# Antibody variants against bacterial small ribosomal subunit protein bS18

The target, bS18: MMRRRKECRFCVEHGEEITPFAGYLSGFLTEKGKIVSRRTTGICARHQRKLTSAIKQARNLGILPYIER

The starting antibody Fv, numbered sequentially along each chain: VH: QVQLVQSGAEVKKPGSSVKVSCKASGYTFTKSLISWVRQAPGQGLEYLGIIGPNPPYANYNEKFKGRVTITADKSTSTAYMELSSLRSEDTAVYYCARDEIIGGDYDQNMDVWGQGTMVTVSS VL: DVVMTQSPLSLPVTLGQPASISCRSSQSLVAFNGETFLYWFQQRPGQSPRRLIYKASNLASGVPDRFSGSGSGTDFTLKISRVEAEDVGVYYCMQDLTSTVTFGQGTKLEIK

This is the structural model for those sequences.
Amino acid sequence: MMRRRKECRFCVEHGEEITPFAGYLSGFLTEKGKIVSRRTTGICARHQRKLTSAIKQARNLGILPYIER
Amino acid sequence: QVQLVQSGAEVKKPGSSVKVSCKASGYTFTKSLISWVRQAPGQGLEYLGIIGPNPPYANYNEKFKGRVTITADKSTSTAYMELSSLRSEDTAVYYCARDEIIGGDYDQNMDVWGQGTMVTVSS
Amino acid sequence: DVVMTQSPLSLPVTLGQPASISCRSSQSLVAFNGETFLYWFQQRPGQSPRRLIYKASNLASGVPDRFSGSGSGTDFTLKISRVEAEDVGVYYCMQDLTSTVTFGQGTKLEIK
Repeated sequence: MMRRRKECRFCVEHGEEITPFAGYLSGFLTEKGKIVSRRTTGICARHQRKLTSAIKQARNLGILPYIER
Repeated sequence: QVQLVQSGAEVKKPGSSVKVSCKASGYTFTKSLISWVRQAPGQGLEYLGIIGPNPPYANYNEKFKGRVTITADKSTSTAYMELSSLRSEDTAVYYCARDEIIGGDYDQNMDVWGQGTMVTVSS
Repeated sequence: DVVMTQSPLSLPVTLGQPASISCRSSQSLVAFNGETFLYWFQQRPGQSPRRLIYKASNLASGVPDRFSGSGSGTDFTLKISRVEAEDVGVYYCMQDLTSTVTFGQGTKLEIK
């Protein structure tokens, strides 16, 4: 098994604020619409909290789905 | 069948406001978003913002902070864009376009555009 | 904001010949799930923009298959295999990965 220490992509690649309107939010949902775990993404705790908050806001505003039926 | 029909051309004086309408038909208005894009004469496309119609809420390009207001009326299937404190550089064609719910299955990312509304700002 | 840079800005082409338009983004347009948030639009003279390609490589409904999109990360290409007279217009790439949607400057395709 090859395992490399993951760097937080928001610390390295993205300098912008995480908002509920960003298209990349959908990339952090599973096929069933659940938020992908921090363990899988390698996102640091601070950015994972912001990401989760933005996704939940997007769901509440009707931008993102909860679960596909 | 799916259509976005915009209000007619407008001529405005500097310092005034303009409100452009975008009436949707041929689909369920509350299941899609409406984006607004403008194009100055001979220039490229510039994003203004987006609105979700139920509940109505908007997000804006920071460049237009404080001057653009985007609203929607689900009972008439109509979105509106209002630009205040008009300047000559706001002279452009203003478009509305249908957009998708992020992560949706519909593949509607700016797939249908209105005919455009020319707004001319001159003294 | 994500900067979208197109090349060339002016593209004279002989009828029946291929055309290729490049678009480069200032950051990767690939989401965590591998989806690419890159789109191509055509604007014919006097008309509204028309979507040609979505998610980098998918042909939009009603668009002739002589159009194709390719690329990944930050480098993308729109190709027309055989230019026809109706293809005259300005072509734009666009990204909606981030909250503020941005467009390339446009490439004006002309028949020479």

All structures and outcomes here come from computation rather than experiment.

## The heavy chain's third loop

With proline in place of H:Ile102, the binder is predicted to bind less readily. (H: and L: mark the binder's heavy and light chains; target residues have no prefix.) The isoleucine, in CDR-H3, rests against Ile63 and Leu64 in a target loop. The proline design cannot be placed reliably, but a shorter side chain and constrained backbone plausibly suit this hydrophobic stretch less well. The starting Fv remains the parent sequence, on which the next design is built.

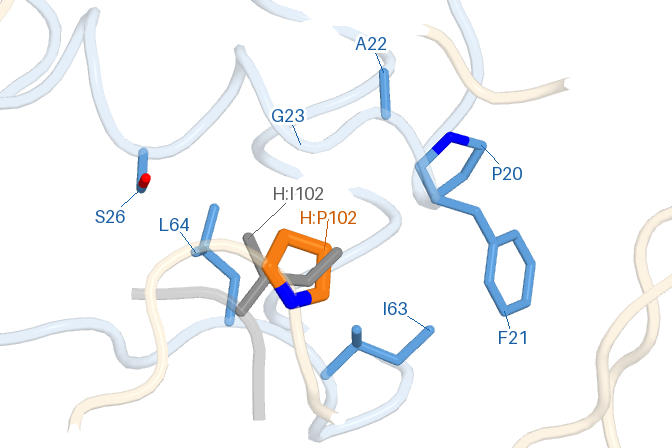
Proline in place of H:Ile102 near Ile63 and Leu64, with the old side chain gray, the new one orange and target residues blue. Dashes in these pictures mark polar contacts in a single prediction; some don't hold up in repeat predictions, and the text doesn't count them.

Should the binder carry valine in place of H:Ile101, its predicted affinity falls. This neighboring isoleucine also lies against Ile63. Valine is one carbon smaller and may reach it less well, though the variant's pose is too uncertain to tell. Isoleucine stays.

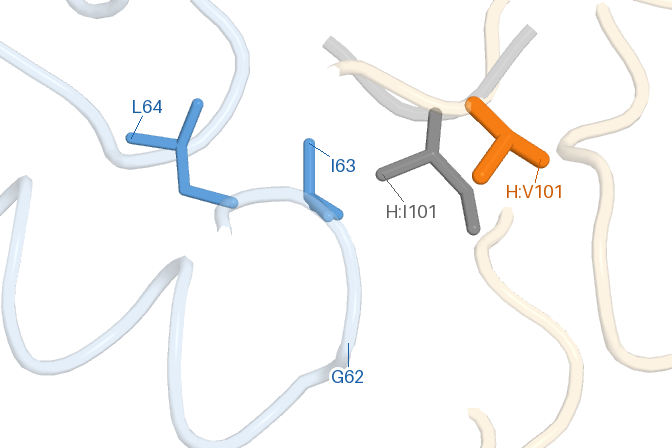
Valine in place of H:Ile101, beside Gly62, Ile63 and Leu64.

Given tyrosine in place of H:Asp105, the design is expected to surpass the parent sequence in binding. The aspartate has no consistent partner, whereas the tyrosine lies against Ser26, Leu64 and Pro65. Next door, H:Tyr106 now meets Phe21 and Ile63 and forms a main-chain hydrogen bond with the latter, while H:Ile102 lets go of Ile63. An aromatic ring probably suits this largely nonpolar patch better than a carboxylate does, helping the loop settle. The substitution is carried forward.

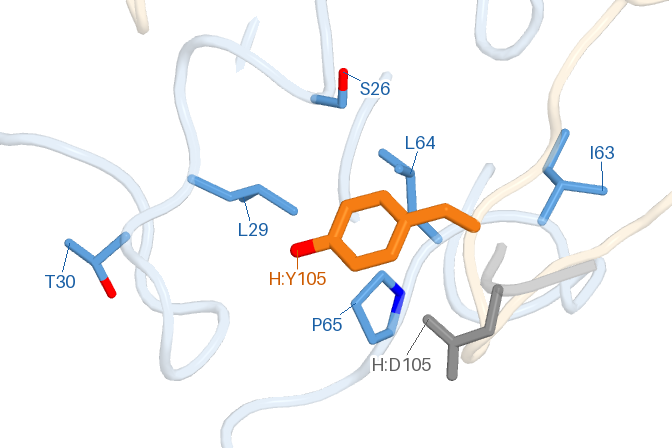
Tyrosine in place of H:Asp105 near Ser26, Leu64 and Pro65, with the old binder superposed on the new pose.

## The light chain's first and third loops

Leucine in place of L:Ser99 is computed to be strongly unfavorable for binding. This CDR-L3 serine hydrogen-bonds to Glu16, Thr19 and the backbone of Ala22, and its own backbone also bonds to Glu16. The leucine design has no dependable pose; presumably a bulkier side chain without a hydroxyl fits this polar niche poorly. Serine is retained.

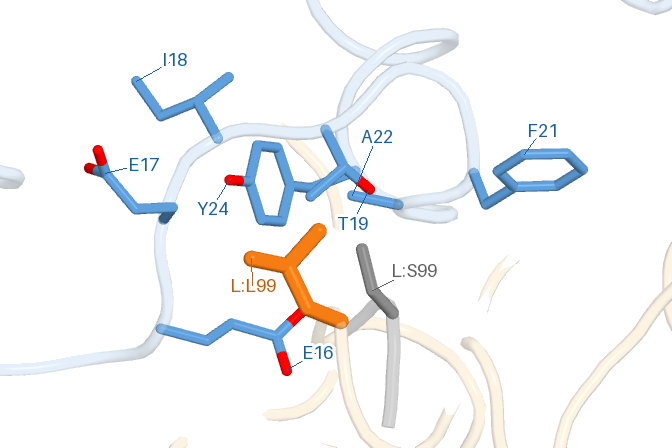
Leucine in place of L:Ser99, superposed on the parent's pose near Glu16, Thr19 and Ala22.

For asparagine in place of L:Gln27, the computed verdict is roughly neutral for binding. The glutamine, in CDR-L1, only grazes Glu13, and the shorter amide makes no lasting contact, so there seems little to lose. The parent sequence keeps glutamine.

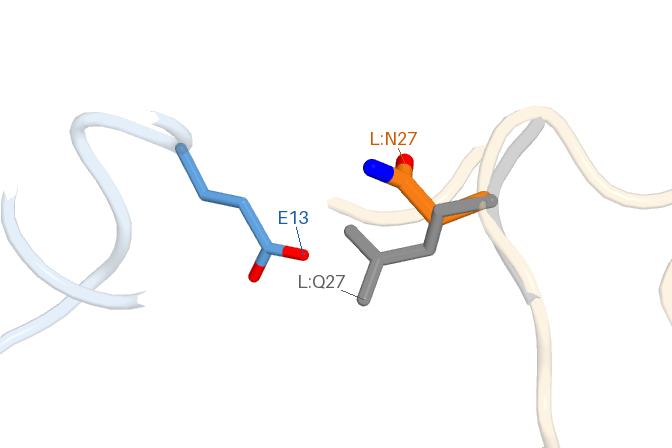
Asparagine in place of L:Gln27, with Glu13.

With proline in place of L:Asn33, the predicted binding outlook is strongly negative. The CDR-L1 asparagine sits against Gly27, and their backbones share a hydrogen bond. Proline, which has no amide hydrogen, keeps the contact but loses the bond. The backbone bonds from L:Leu97 to Gly23 and Tyr24 also go, as does the contact of H:Tyr105 with Leu64. Despite new contacts elsewhere with Thr30 and Tyr24, the disturbance appears to spread across the interface, and the design is set aside.

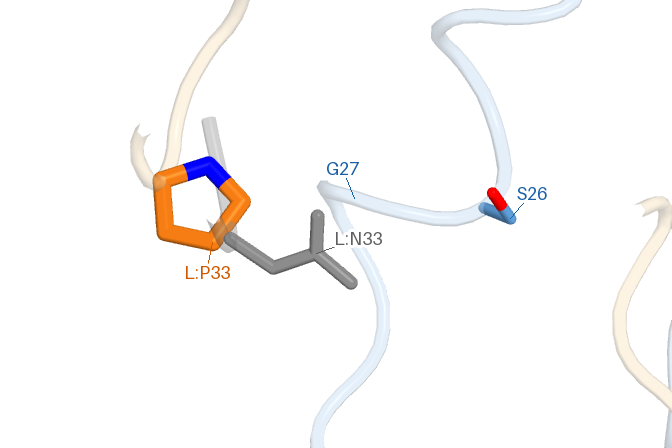
Proline in place of L:Asn33, beside Ser26 and Gly27.

Carrying proline in place of L:Phe32, the binder is predicted to bind far less readily. The phenyl ring spans Phe28, Thr40 and Thr41; proline no longer reaches Thr40. The pose shifts, giving CDR-L1 new contacts at Ser26, Gly27 and Leu29 while CDR-H2 loses contacts with Phe21 and Leu61. The aromatic ring, which is retained, may help set the orientation of the whole Fv.

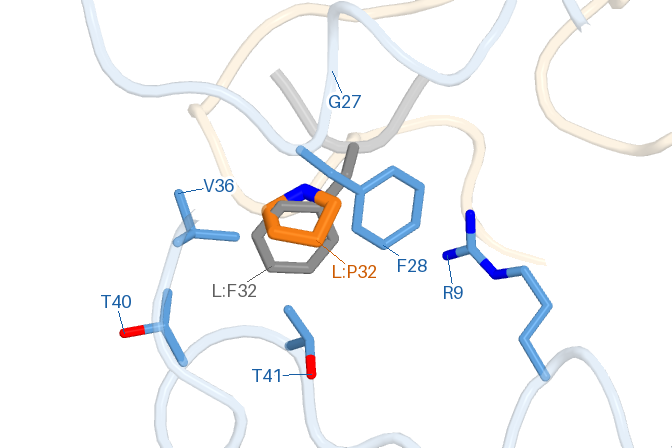
Proline in place of L:Phe32, near Phe28, Thr40 and Thr41.

Should the binder have threonine in place of L:Leu97, its affinity is expected to fall sharply. This CDR-L3 leucine leans on Tyr24 while its main chain bonds to those of Gly23 and Tyr24. No trustworthy pose emerges for threonine, but a smaller, more polar residue would probably cover the tyrosine ring less well. The parent sequence stands.

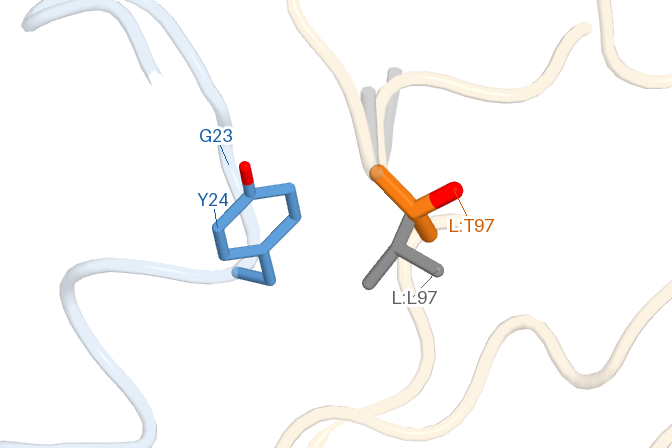
Threonine in place of L:Leu97, superposed on the parent's pose beside Gly23 and Tyr24.

## The third loops of both chains

Proline in place of H:Tyr105 is modelled as strongly unfavorable for binding. The packing against Ser26, Leu64 and Pro65 disappears, and proline finds no steady partner. H:Tyr106 loses its Phe21 contact and its backbone bond to Ile63, and the L:Ser99 backbone releases Glu16. As the comparison with aspartate suggests, the tyrosine seems to support its neighbor as well as making contacts of its own. It stays.

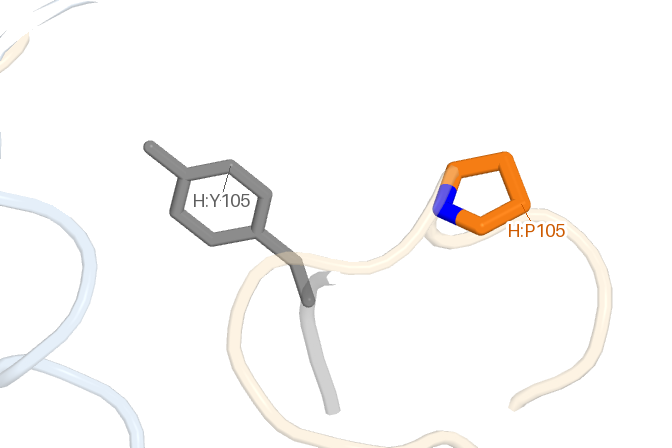
Proline in place of H:Tyr105, with the old binder superposed on the new pose and no target residue close enough to draw.

For arginine in place of L:Thr98, the prediction is a large destabilization of binding. The CDR-L3 threonine rests against Glu16. One might expect arginine to form a salt bridge there, but the variant gives no reliable pose to support that. Its length may be hard to accommodate, and it is not adopted.

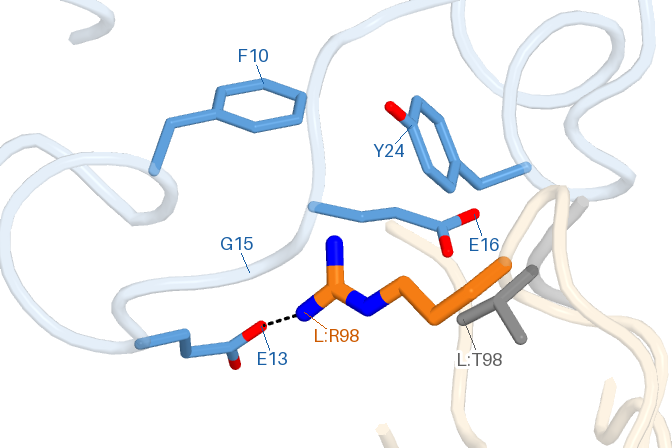
Arginine in place of L:Thr98, near Glu13, Glu16 and Tyr24.

With histidine in place of L:Thr98, the computed outlook for binding is strongly negative. Again the pose is uncertain, so the fate of the Glu16 contact is unknown. Taken together, histidine and arginine suggest limited room here, or a loop shape that depends on threonine, which remains.

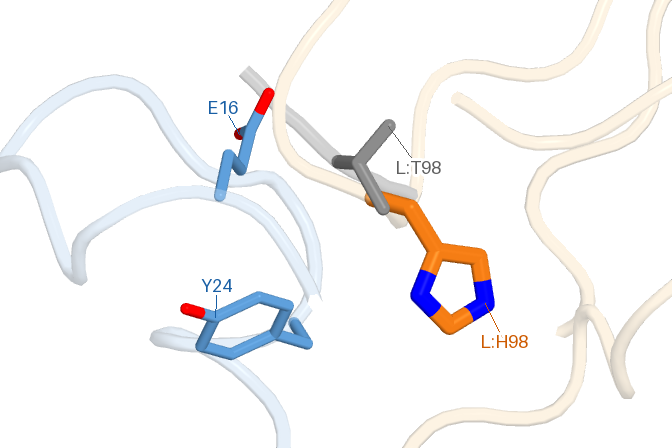
Histidine in place of L:Thr98, superposed on the parent's pose near Glu16 and Tyr24.

Bearing tryptophan in place of L:Ser99, the binder is predicted to engage the target much less readily. Tryptophan preserves hydrogen bonding to Glu16 and spreads over Glu16, Thr19, Phe21 and Ala22, but gives up serine's bonds to Thr19 and Ala22. Extra packing apparently cannot replace that polar fit, and the design is dropped.

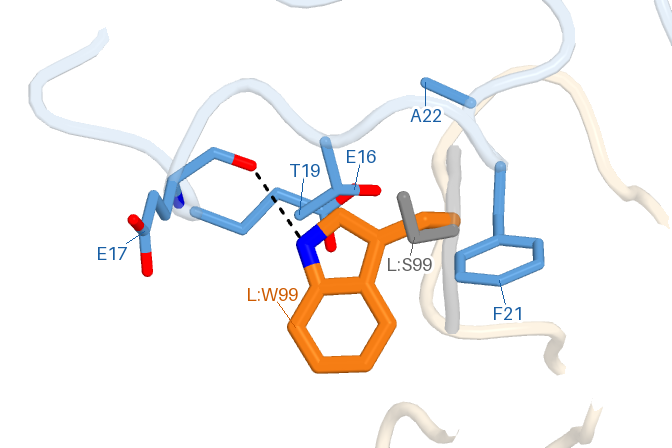
Tryptophan in place of L:Ser99, among Glu16, Thr19, Phe21 and Ala22.

Should the binder carry aspartate in place of L:Ser99, its modelled affinity drops steeply. Aspartate still bonds to Thr19 and touches Phe21 and Ala22, but the bonds to Glu16 and Ala22 are gone. L:Thr100 also loses its bonds to Glu16, and H:Tyr105 its contact with Leu64. Repulsion from Glu16 may contribute, although leucine and tryptophan point to a broader need for a small, neutral hydroxyl side chain. Serine stays.

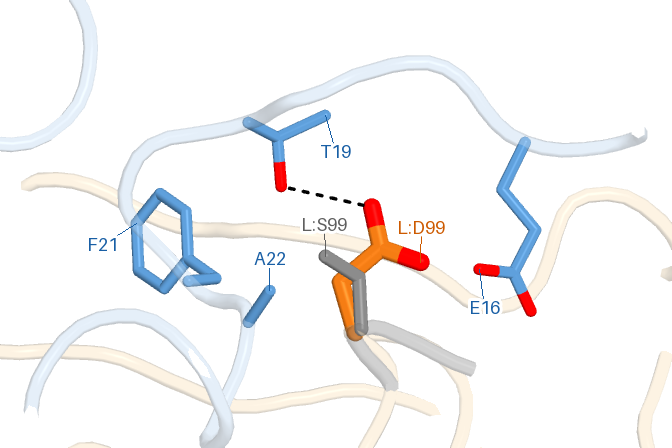
Aspartate in place of L:Ser99, among Glu16, Thr19, Phe21 and Ala22.

Given phenylalanine in place of L:Leu97, the design is expected to bind better than the parent sequence. The partners are unchanged: backbone bonds with Gly23 and Tyr24, and packing against Tyr24. The contacts alone therefore do not explain the gain, but the progression from threonine through leucine to phenylalanine suggests that Tyr24 favors a broad hydrophobic neighbor. Phenylalanine joins H:Tyr105 in the parent sequence.

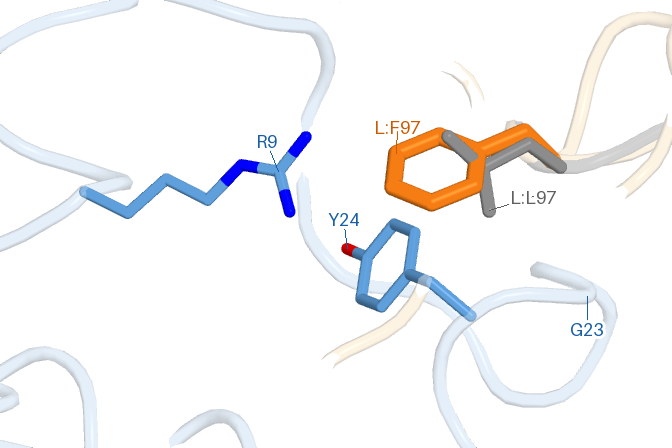
Phenylalanine in place of L:Leu97, with Arg9, Gly23 and Tyr24.

## The heavy chain's first loop

Alanine in place of H:Leu33 is predicted to be highly unfavorable for binding. This CDR-H1 leucine bridges Phe21 and Ile63, and alanine holds neither. The pose shifts: H:Ile50 leaves Phe21, H:Tyr57 trades Leu61 for Ile63, and H:Gly104 loses its backbone bond with Leu64, while L:Ser28 gains a bond to Arg9. Leucine probably fills a hydrophobic space that keeps the heavy chain seated, and it is kept.

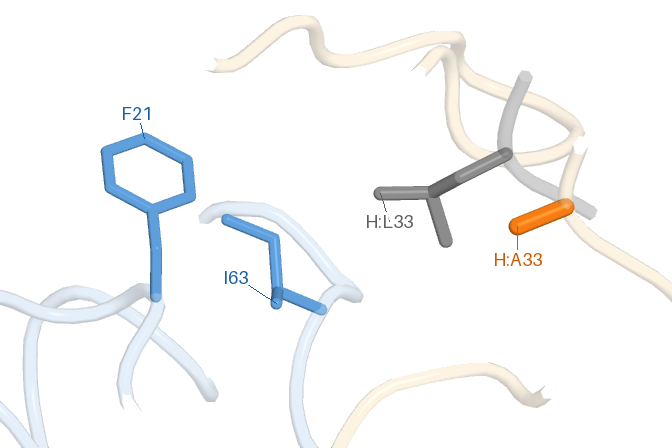
Alanine in place of H:Leu33, with Phe21 and Ile63.

## The light chain along the target's Gly23 to Phe28 helix

For arginine in place of L:Asn33, the computed verdict is destabilizing for binding. Arginine still touches Gly27 and extends to Glu31, and L:Ser99 adds packing against Thr19, but the backbone bond with Gly27 is lost. The longer side chain may sit less comfortably against the helix. Asparagine is retained.

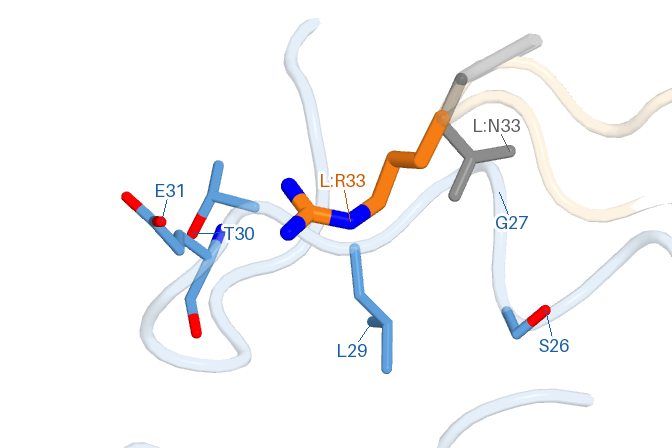
Arginine in place of L:Asn33, near Gly27 and Glu31.

With glycine in place of L:Asp96, the predicted binding outlook is positive. The CDR-L3 aspartate makes a main-chain hydrogen bond with Gly23, which glycine merely brushes, so the contacts do not account for the improvement. Removing a charge near the interface or relaxing the loop might help. The substitution is carried forward.

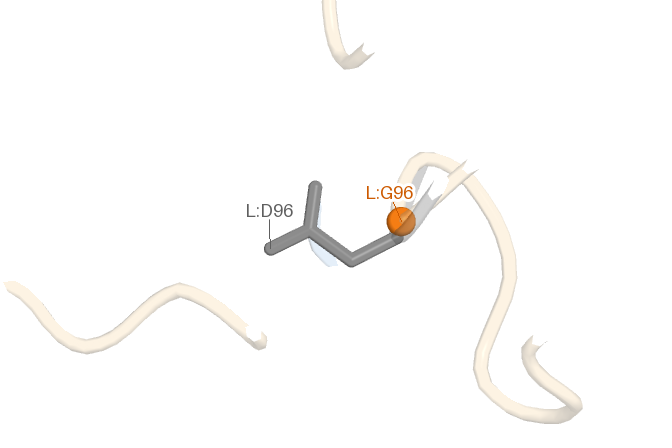
Glycine in place of L:Asp96, with no target residue close enough to draw.

With tyrosine in place of L:Asn33, the binder is expected to bind less readily. Tyrosine keeps both the packing and the backbone bond at Gly27 and also reaches Leu29, Thr30 and Val36. Meanwhile L:Phe37 gains Tyr24 and H:Tyr105 loses Leu29. Keeping the Gly27 bond is evidently not enough; considered alongside proline and arginine, this suggests that the site prefers a compact polar residue with an unrestricted backbone. Asparagine stays.

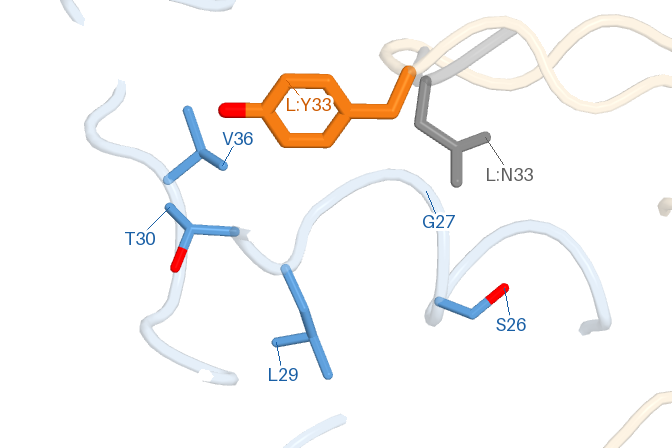
Tyrosine in place of L:Asn33, near Gly27, Leu29, Thr30 and Val36.

## The whole interface

The best design overall has this sequence: VH: QVQLVQSGAEVKKPGSSVKVSCKASGYTFTKSLISWVRQAPGQGLEYLGIIGPNPPYANYNEKFKGRVTITADKSTSTAYMELSSLRSEDTAVYYCARDEIIGGYYDQNMDVWGQGTMVTVSS VL: DVVMTQSPLSLPVTLGQPASISCRSSQSLVAFNGETFLYWFQQRPGQSPRRLIYKASNLASGVPDRFSGSGSGTDFTLKISRVEAEDVGVYYCMQGFTSTVTFGQGTKLEIK

It combines tyrosine in place of H:Asp105, phenylalanine in place of L:Leu97 and glycine in place of L:Asp96. Its interface is modelled with confidence, and it is predicted to bind far better than the starting Fv.

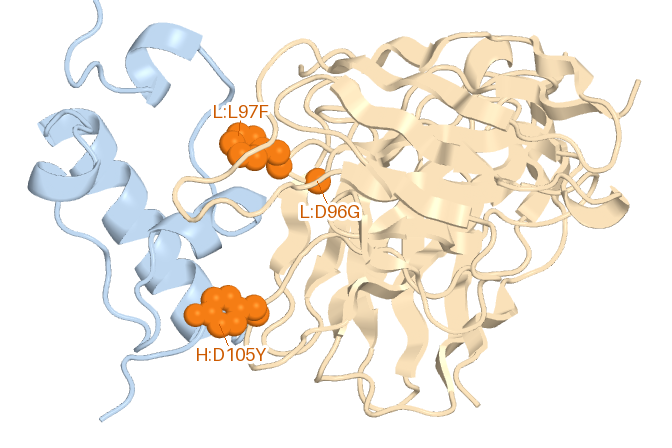
The final complex, with the target pale blue, the binder pale orange and the side chains that differ from the start as orange spheres.

On the heavy chain, the predictions favor substantial hydrophobic side chains facing Phe21 and the stretch from Leu61 to Pro65: leucine at H:33, isoleucines at H:101 and H:102, and tyrosine at H:105. H:Tyr57 and H:Tyr106 also cover this surface, though no substitution tests them.

On the light chain, they favor aromatic rings at L:32, against Phe28, Thr40 and Thr41, and at L:97, against Tyr24, with glycine rather than aspartate at L:96. The polar positions do best with compact, neutral residues: asparagine at L:33 beside Gly27, and threonine at L:98 and serine at L:99 beside Glu16.

The predictions argue against introducing proline at these loop contacts, trimming the hydrophobic side chains, putting a negative charge at L:99, or adding bulk at L:33, L:98 or L:99, even where the larger residue touches more of the target.